# Reading a nanobody interface on a C-GCAxxG-C-C family protein

A phenylalanine sits in a loop near the target's C terminus, between a helix and a short strand, offering a ring for nonpolar side chains to lie against. The target is a C-GCAxxG-C-C family protein from an uncultured Mailhella species, and the binder is a nanobody. Every complex here is a computed model, and every binding outcome a prediction drawn from it.

Target sequence: MTSTSQRVHELYHGRNWNCAGTMLACLGEAFDTPVSRQTLHTVLRMHGAGGFHGPCGLVEGALIFIGIAGTARGLSDNEVESMSFRFAEAFRTRFGSLLCQELRPGGLSRPGPPHVCESLTVEAVDFTVNFMQNDLFAQADA

Starting nanobody: QVQLQESGGGLVQAGGSLRLSCAASGSTSNINGMGWYRQAPGKQREFVAISGSRLTIYAGSVKGRFTISRDNAKNTVYLQMNSLEPEDTAVYYCNVLINLVLYWGQGTQVTVSA

In silico complex, binder last:
């Protein structure tokens, strides 16, 4: 077993992964939910819309996981969409933004390595795991 | 059908330790993770810890004091609670994630006296 901070550090500094891949991998490991190699390869360069500094990669990774886990649970497309909306809303409330340029320490000085957001990433993974338990994984009312 | 049985709660003085246990039985194929939440009187239920396959996550308020562990052969999760404070007083609920659906135990009372 490893801690969130140890795992994030390893992925950022040991593997040079981006925030989207790191979030997605951490969620898969926290909930023993396999994420395919193809899926991980597709997100490893999607942070901030490929360096455009738009959507936060942490949000992108979490939304992809909601899709994976929601589909695996047999949830409808509408249910997955609603959960994605609620996550984005909760994330923005907790962290202040959904945008890479607003969340990134030091702003948009250059396309940079994702590990400048390491502290934020640890907080975001912990937040997202708690969100998933209270929303995505909660039993539906009868 | 899934049943969860918590045990190990009780009364302890501040600074003391307790170890909670929770065993899952019934339809327990494909356990995705096990964890602990707690609820103090008049408060919302709050996250304590989760033990996934490769990742363990703690609430900030318990980091360094609480340790979660699992015995997968027994489908049992443990919470070792050290350096207990009166603020840790709550009903502690075990949960288990099975096929991505969360099941809850009935809870065990932990009371920490000053």

Numbering runs sequentially along each chain, without an antibody scheme. That phenylalanine is target F137, which meets the binder's CDR3 loop, while CDR2 lies against the target's N terminus and the helix ending at F31. All substitutions are in the binder.

## Step 1: S53K/L100W

Problem: In CDR2, S53 hydrogen-bonds to target E29 and touches D32. In CDR3, L100 rests against target A69, R73 and F137. What happens when both grow?

Solution: The pair is predicted to improve binding and becomes the running best. K53 keeps only target D32, while W100 adds target T33, A72 and a backbone hydrogen bond to A138. The broad indole may cover this patch better, though neither substitution is tested alone.

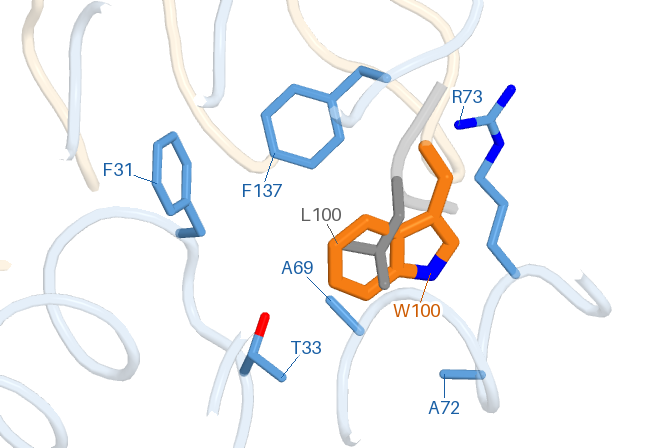
L100W, old side chain gray and new orange, with target F31, T33, A69, A72, R73 and F137 in blue. These views use one predicted model apiece and draw its polar contacts as dashes; a bond that most other predictions lack is treated as absent in the text.

## Step 2: R54Y/L102Y

Problem: CDR2's R54 contacts target T2 and E29. CDR3's L102 touches target Q133 and Q139 and pairs with the backbone of A138 and A140. How do two tyrosines fare?

Solution: This variant is expected to be a far weaker binder. It has no reliable modelled pose, so contacts cannot tell us which tyrosine is responsible.

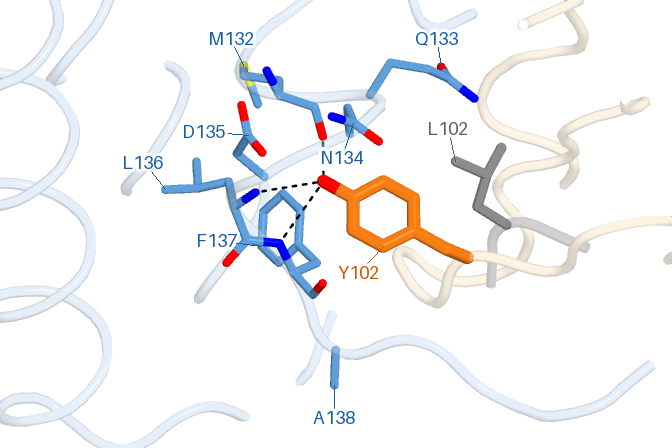
L102Y beside target residues M132 through A138.

## Step 3: W100M/L102V

Problem: Binder W100 spans target T33, A69, A72, R73 and F137, and L102 lies along the target strand. What do smaller nonpolar residues do?

Solution: They are expected to reduce affinity. M100 loses target A69, A72 and the A138 bond, and V102 shifts its backbone pairing to target F137. Thinner packing or the shifted pairing could be the cost.

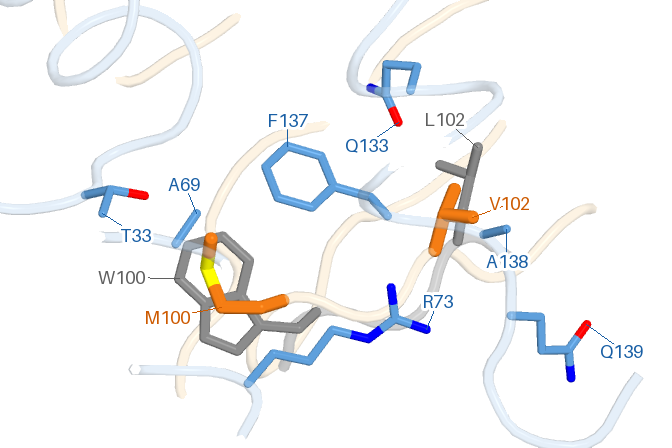
W100M/L102V with target T33, A69, R73, Q133 and F137.

## Step 4: L102T

Problem: Binder L102 leans on target Q133 and Q139. How does threonine, common in strands, compare?

Solution: It is predicted to bind worse. T102 keeps its backbone bonds but leaves target Q133, and binder W104 loses its bonds to target A140 and A142. Leucine's longer nonpolar side chain probably helps seat the strand.

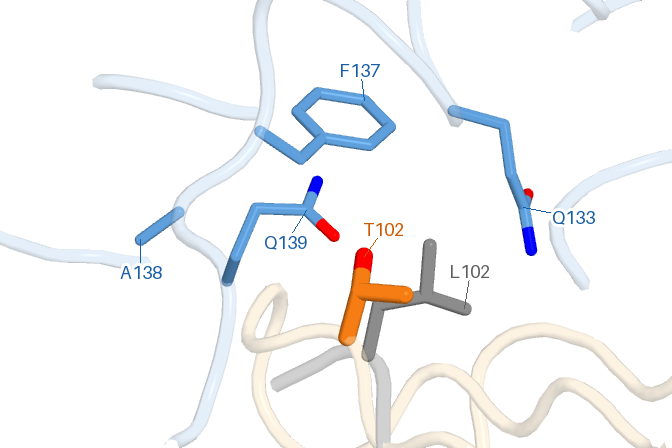
L102T with target Q133, F137, A138 and Q139.

## Step 5: G52T/Y103V

Problem: CDR2's G52 grazes target M1 and A30, and CDR3's Y103 covers target A140. What follows when one gains a side chain and the other loses a ring?

Solution: The combination is predicted to impair binding severely, and no dependable pose emerges. Crowding at 52 or lost cover at 103 is conceivable, but this step cannot separate them.

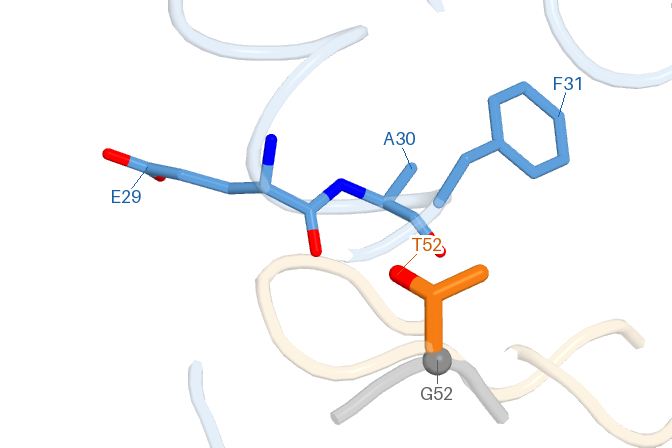
G52T laid onto the earlier design's pose, near target E29, A30 and F31.

## Step 6: N95Y

Problem: At the base of CDR3, N95 only brushes target Q133. What does tyrosine's longer reach bring?

Solution: The design is expected to be a weaker binder. Y95 hydrogen-bonds to target Q133, but binder Y37 loses its bond to target N130, and binder W100 its bond to target A138. Fitting the ring apparently unsettles other contacts.

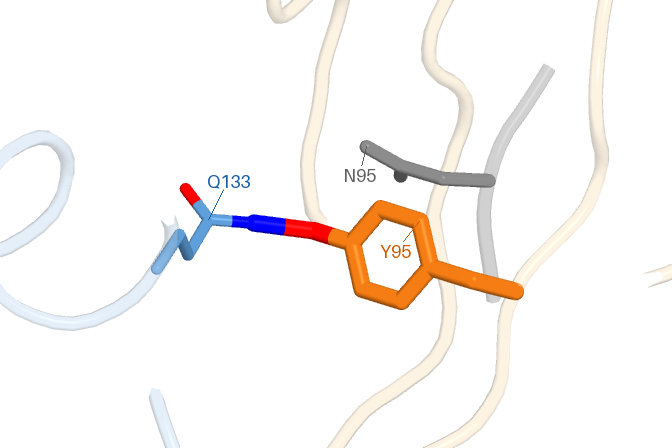
N95Y beside target Q133.

## Step 7: Y58R/L97T

Problem: CDR2's Y58 scarcely reaches target D126, while CDR3's L97 sits against target F31 and F137. How do a positive charge and a small polar residue fare there?

Solution: Together they are predicted to impair binding. R58 forms no salt bridge, binder K63 loses its own with target D126, and T97 largely withdraws from the phenylalanines. Lost nonpolar packing is a plausible cause, though not an isolated one.

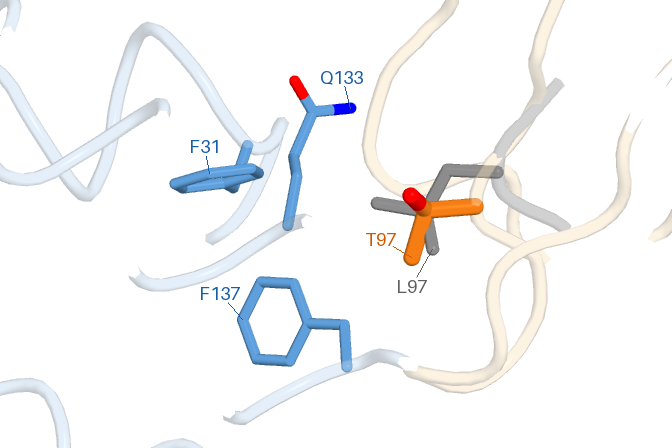
L97T with target F31, Q133 and F137.

## Step 8: L97I/L102Y

Problem: Binder L97 touches both target phenylalanines, and L102 meets target Q133 and Q139. What if the first becomes its isomer and the second aromatic?

Solution: This is expected to reduce affinity sharply, with no trustworthy pose. Both variants carrying L102Y fare badly, suggesting the ring fits poorly, although each includes another substitution.

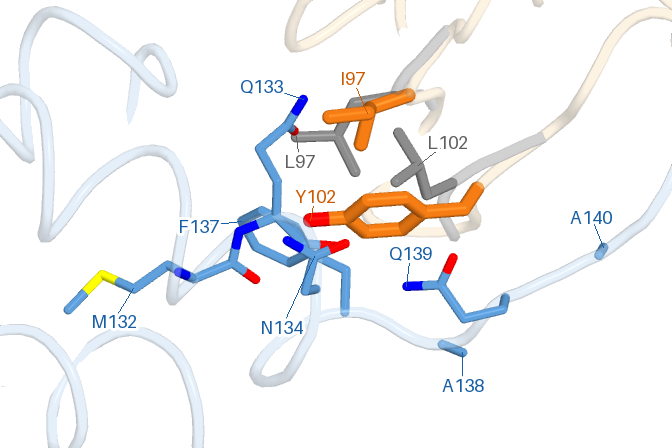
L97I/L102Y laid onto the earlier design's pose, near target Q133, F137, A138 and Q139.

## Step 9: L55W

Problem: In CDR2, L55 nestles among target R7, C26, E29 and A30. What does tryptophan do here?

Solution: The variant is predicted to bind worse. W55 keeps those neighbours and adds target S3 and T4, so the contacts do not explain the decline. The site may simply suit leucine's size.

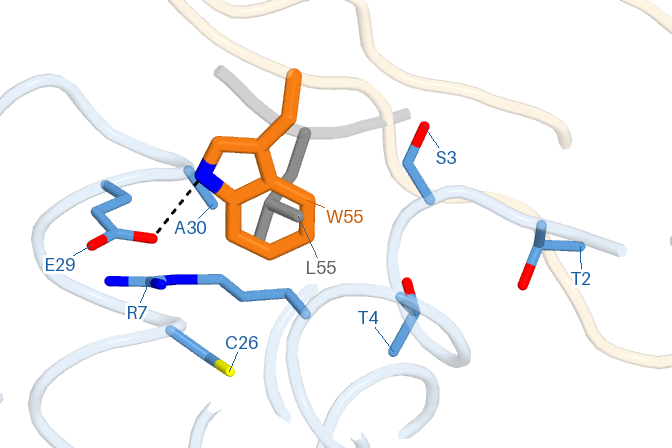
L55W with target S3, T4, R7, C26, E29 and A30.

## Step 10: Y103L

Problem: Binder Y103 lies over target A140. How does an aliphatic side chain compare?

Solution: It is expected to make a much weaker binder. L103 finds no lasting contact, and binder W100 and V101 lose interactions with target A138. The flat ring probably helps hold the target's tail against CDR3.

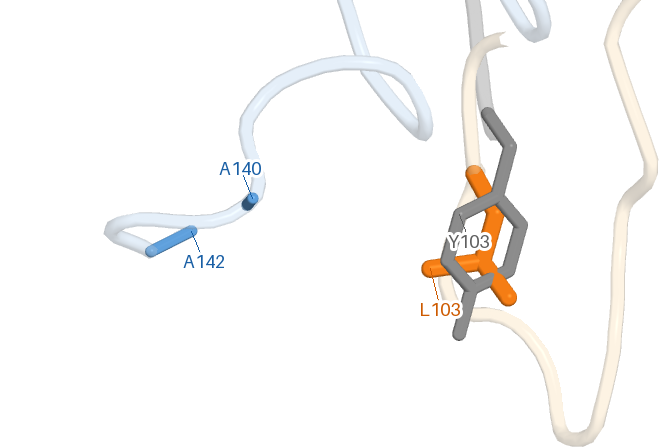
Y103L with target A140 and A142.

## Step 11: L55T

Problem: Return to binder L55, amid target R7, C26, E29 and A30. What about something smaller and more polar?

Solution: Threonine is predicted to bind far worse, and its placement is uncertain. Taken with L55W, this suggests a site that prefers a medium-sized nonpolar residue.

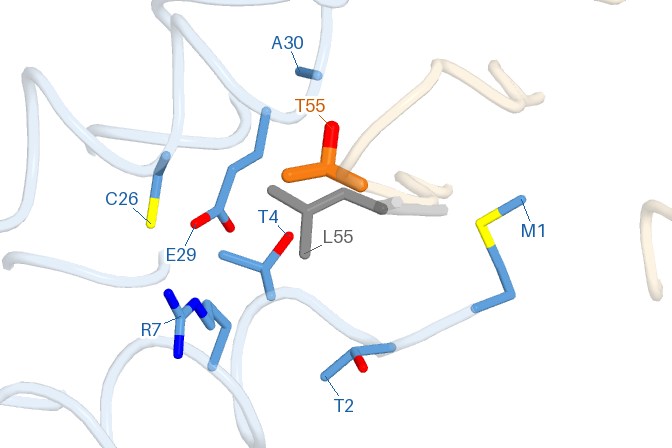
L55T laid onto the earlier design's pose, near target R7, C26, E29 and A30.

## Step 12: K53L

Problem: Binder K53 rests against the acidic target D32. What happens when leucine removes its charge?

Solution: The substitution is expected to enhance affinity and joins W100 in the running best. L53 touches target E29 and D32 and hydrogen-bonds to both through its backbone. Lysine makes no salt bridge here, so loop fit may matter more than charge.

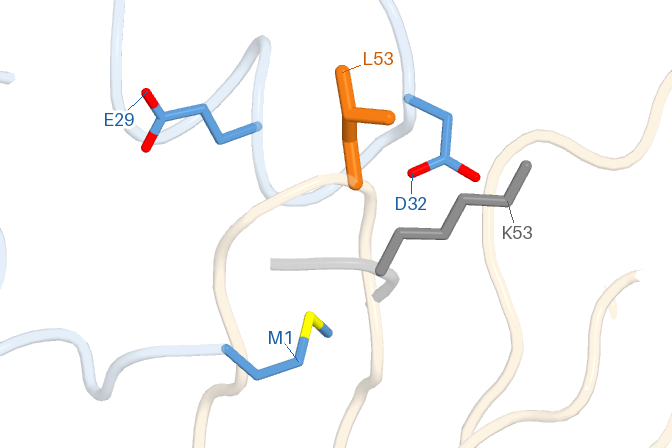
K53L with target M1, E29 and D32.

## Step 13: T56K

Problem: CDR2's T56 touches target M1 and hydrogen-bonds to the backbone of T2. How does a long, charged side chain fare?

Solution: It is predicted to bind better and is carried forward. K56 keeps target M1 and the backbone pairing with T2. Binder G33 and G52 gain backbone bonds to target D32 and A30, respectively, while L53 lets go of target E29. With no new salt bridge from lysine, the benefit may be indirect.

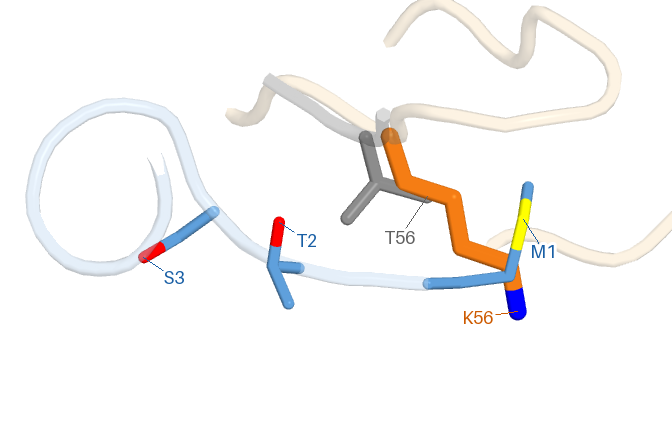
T56K with target M1, T2 and S3.

## Step 14: V101E

Problem: CDR3's V101 touches target A138, with target R73 in the neighbourhood. What does a negative charge do?

Solution: It is predicted to impair binding greatly, leaving no credible pose. Perhaps glutamate sheds water beside the strand without finding a compensating partner.

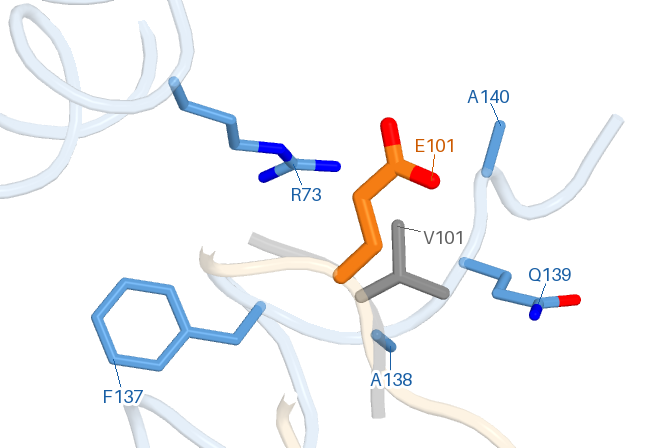
V101E with target R73, F137, A138, Q139 and A140.

## Step 15: G33R/I50Y

Problem: CDR1's G33 bonds through its backbone to target D32, and CDR2's I50 meets target F31. What comes of enlarging both?

Solution: The result is expected to be a far weaker binder. No convincing pose is available, so crowding by either side chain remains a guess.

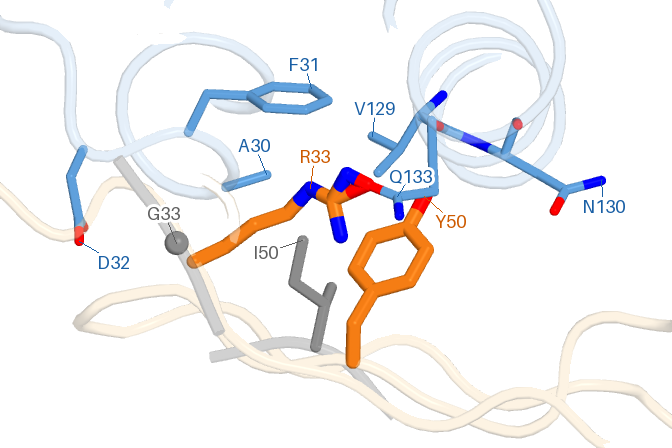
G33R/I50Y with target A30, F31, D32, V129 and Q133.

## Step 16: R54Y/I57L

Problem: Binder R54 now forms a salt bridge with target E29 but lies near the like-charged target R7. CDR2's I57 touches target V129. How do tyrosine and leucine compare?

Solution: They are expected to reduce affinity steeply. Y54 bonds to the backbone of target T2 but loses E29, while L57 adds target T4. The missing salt bridge is a likely contributor, consistent with step 2, though R54Y is never tried alone.

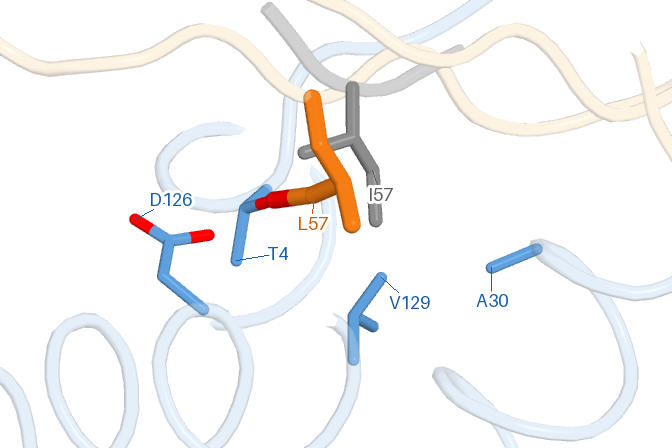
I57L with target T4, A30, D126 and V129.

## Step 17: V101I

Problem: Binder V101 rests on target A138. What does one more carbon do?

Solution: The variant is predicted to bind about as well, and the running best keeps valine. I101 still touches only target A138, so the added carbon seems to find nothing new.

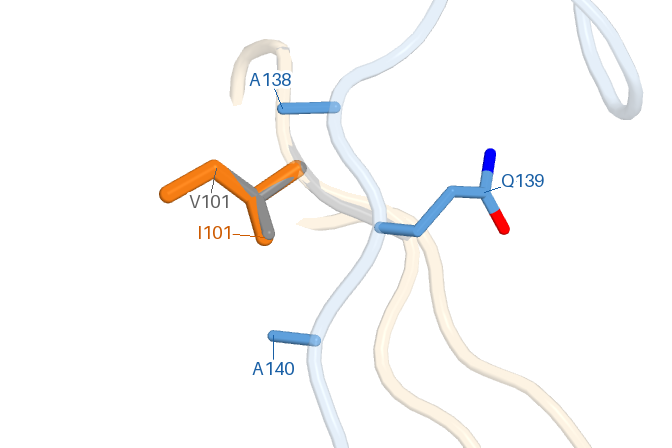
V101I with target A138, Q139 and A140.

## The design with S53L/T56K/L100W

The overall best comes from step 13. It is predicted to bind far better than the starting nanobody, and its interface is modelled with confidence.

Final nanobody: QVQLQESGGGLVQAGGSLRLSCAASGSTSNINGMGWYRQAPGKQREFVAISGLRLKIYAGSVKGRFTISRDNAKNTVYLQMNSLEPEDTAVYYCNVLINWVLYWGQGTQVTVSA

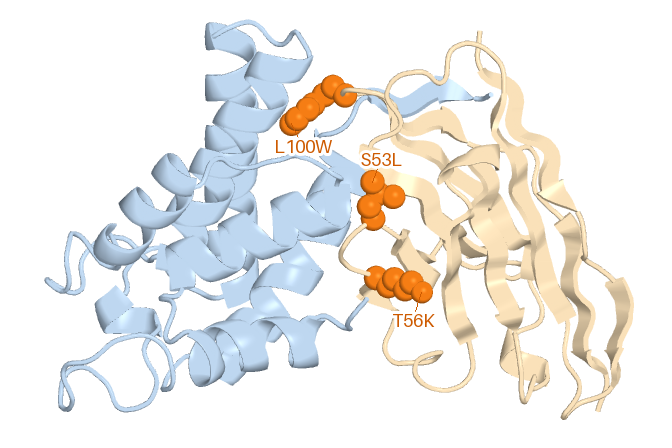
The whole final complex, target pale blue and binder pale orange, with side chains that differ from the start as orange spheres.

## What this target wants

In CDR3, the predictions favor nonpolar cover around target F137. Binder L97 meets target F31 and F137, while the large ring of W100 reaches target A69, R73, M83, M132 and F137. Binder W100, L102 and framework W104 hydrogen-bond along the backbone of the target's tail. That stretch fares best with valine or isoleucine at 101, leucine at 102 and tyrosine at 103. Nearby, framework Y37 and F47 meet the target helix at N130.

In CDR2, the predictions favor leucine over lysine at 53, a medium nonpolar residue at 55, lysine at 56 and probably arginine at 54, facing target E29.

They disfavor threonine or tryptophan at binder position 55, tyrosine at 95, glutamate at 101, threonine at 102 and loss of the ring at 103. Paired substitutions also warn, less firmly, against extra bulk at 33, 50, 52 and 102. Overall, the predictions favor side chains that fit while preserving backbone pairing, over those that merely add contacts.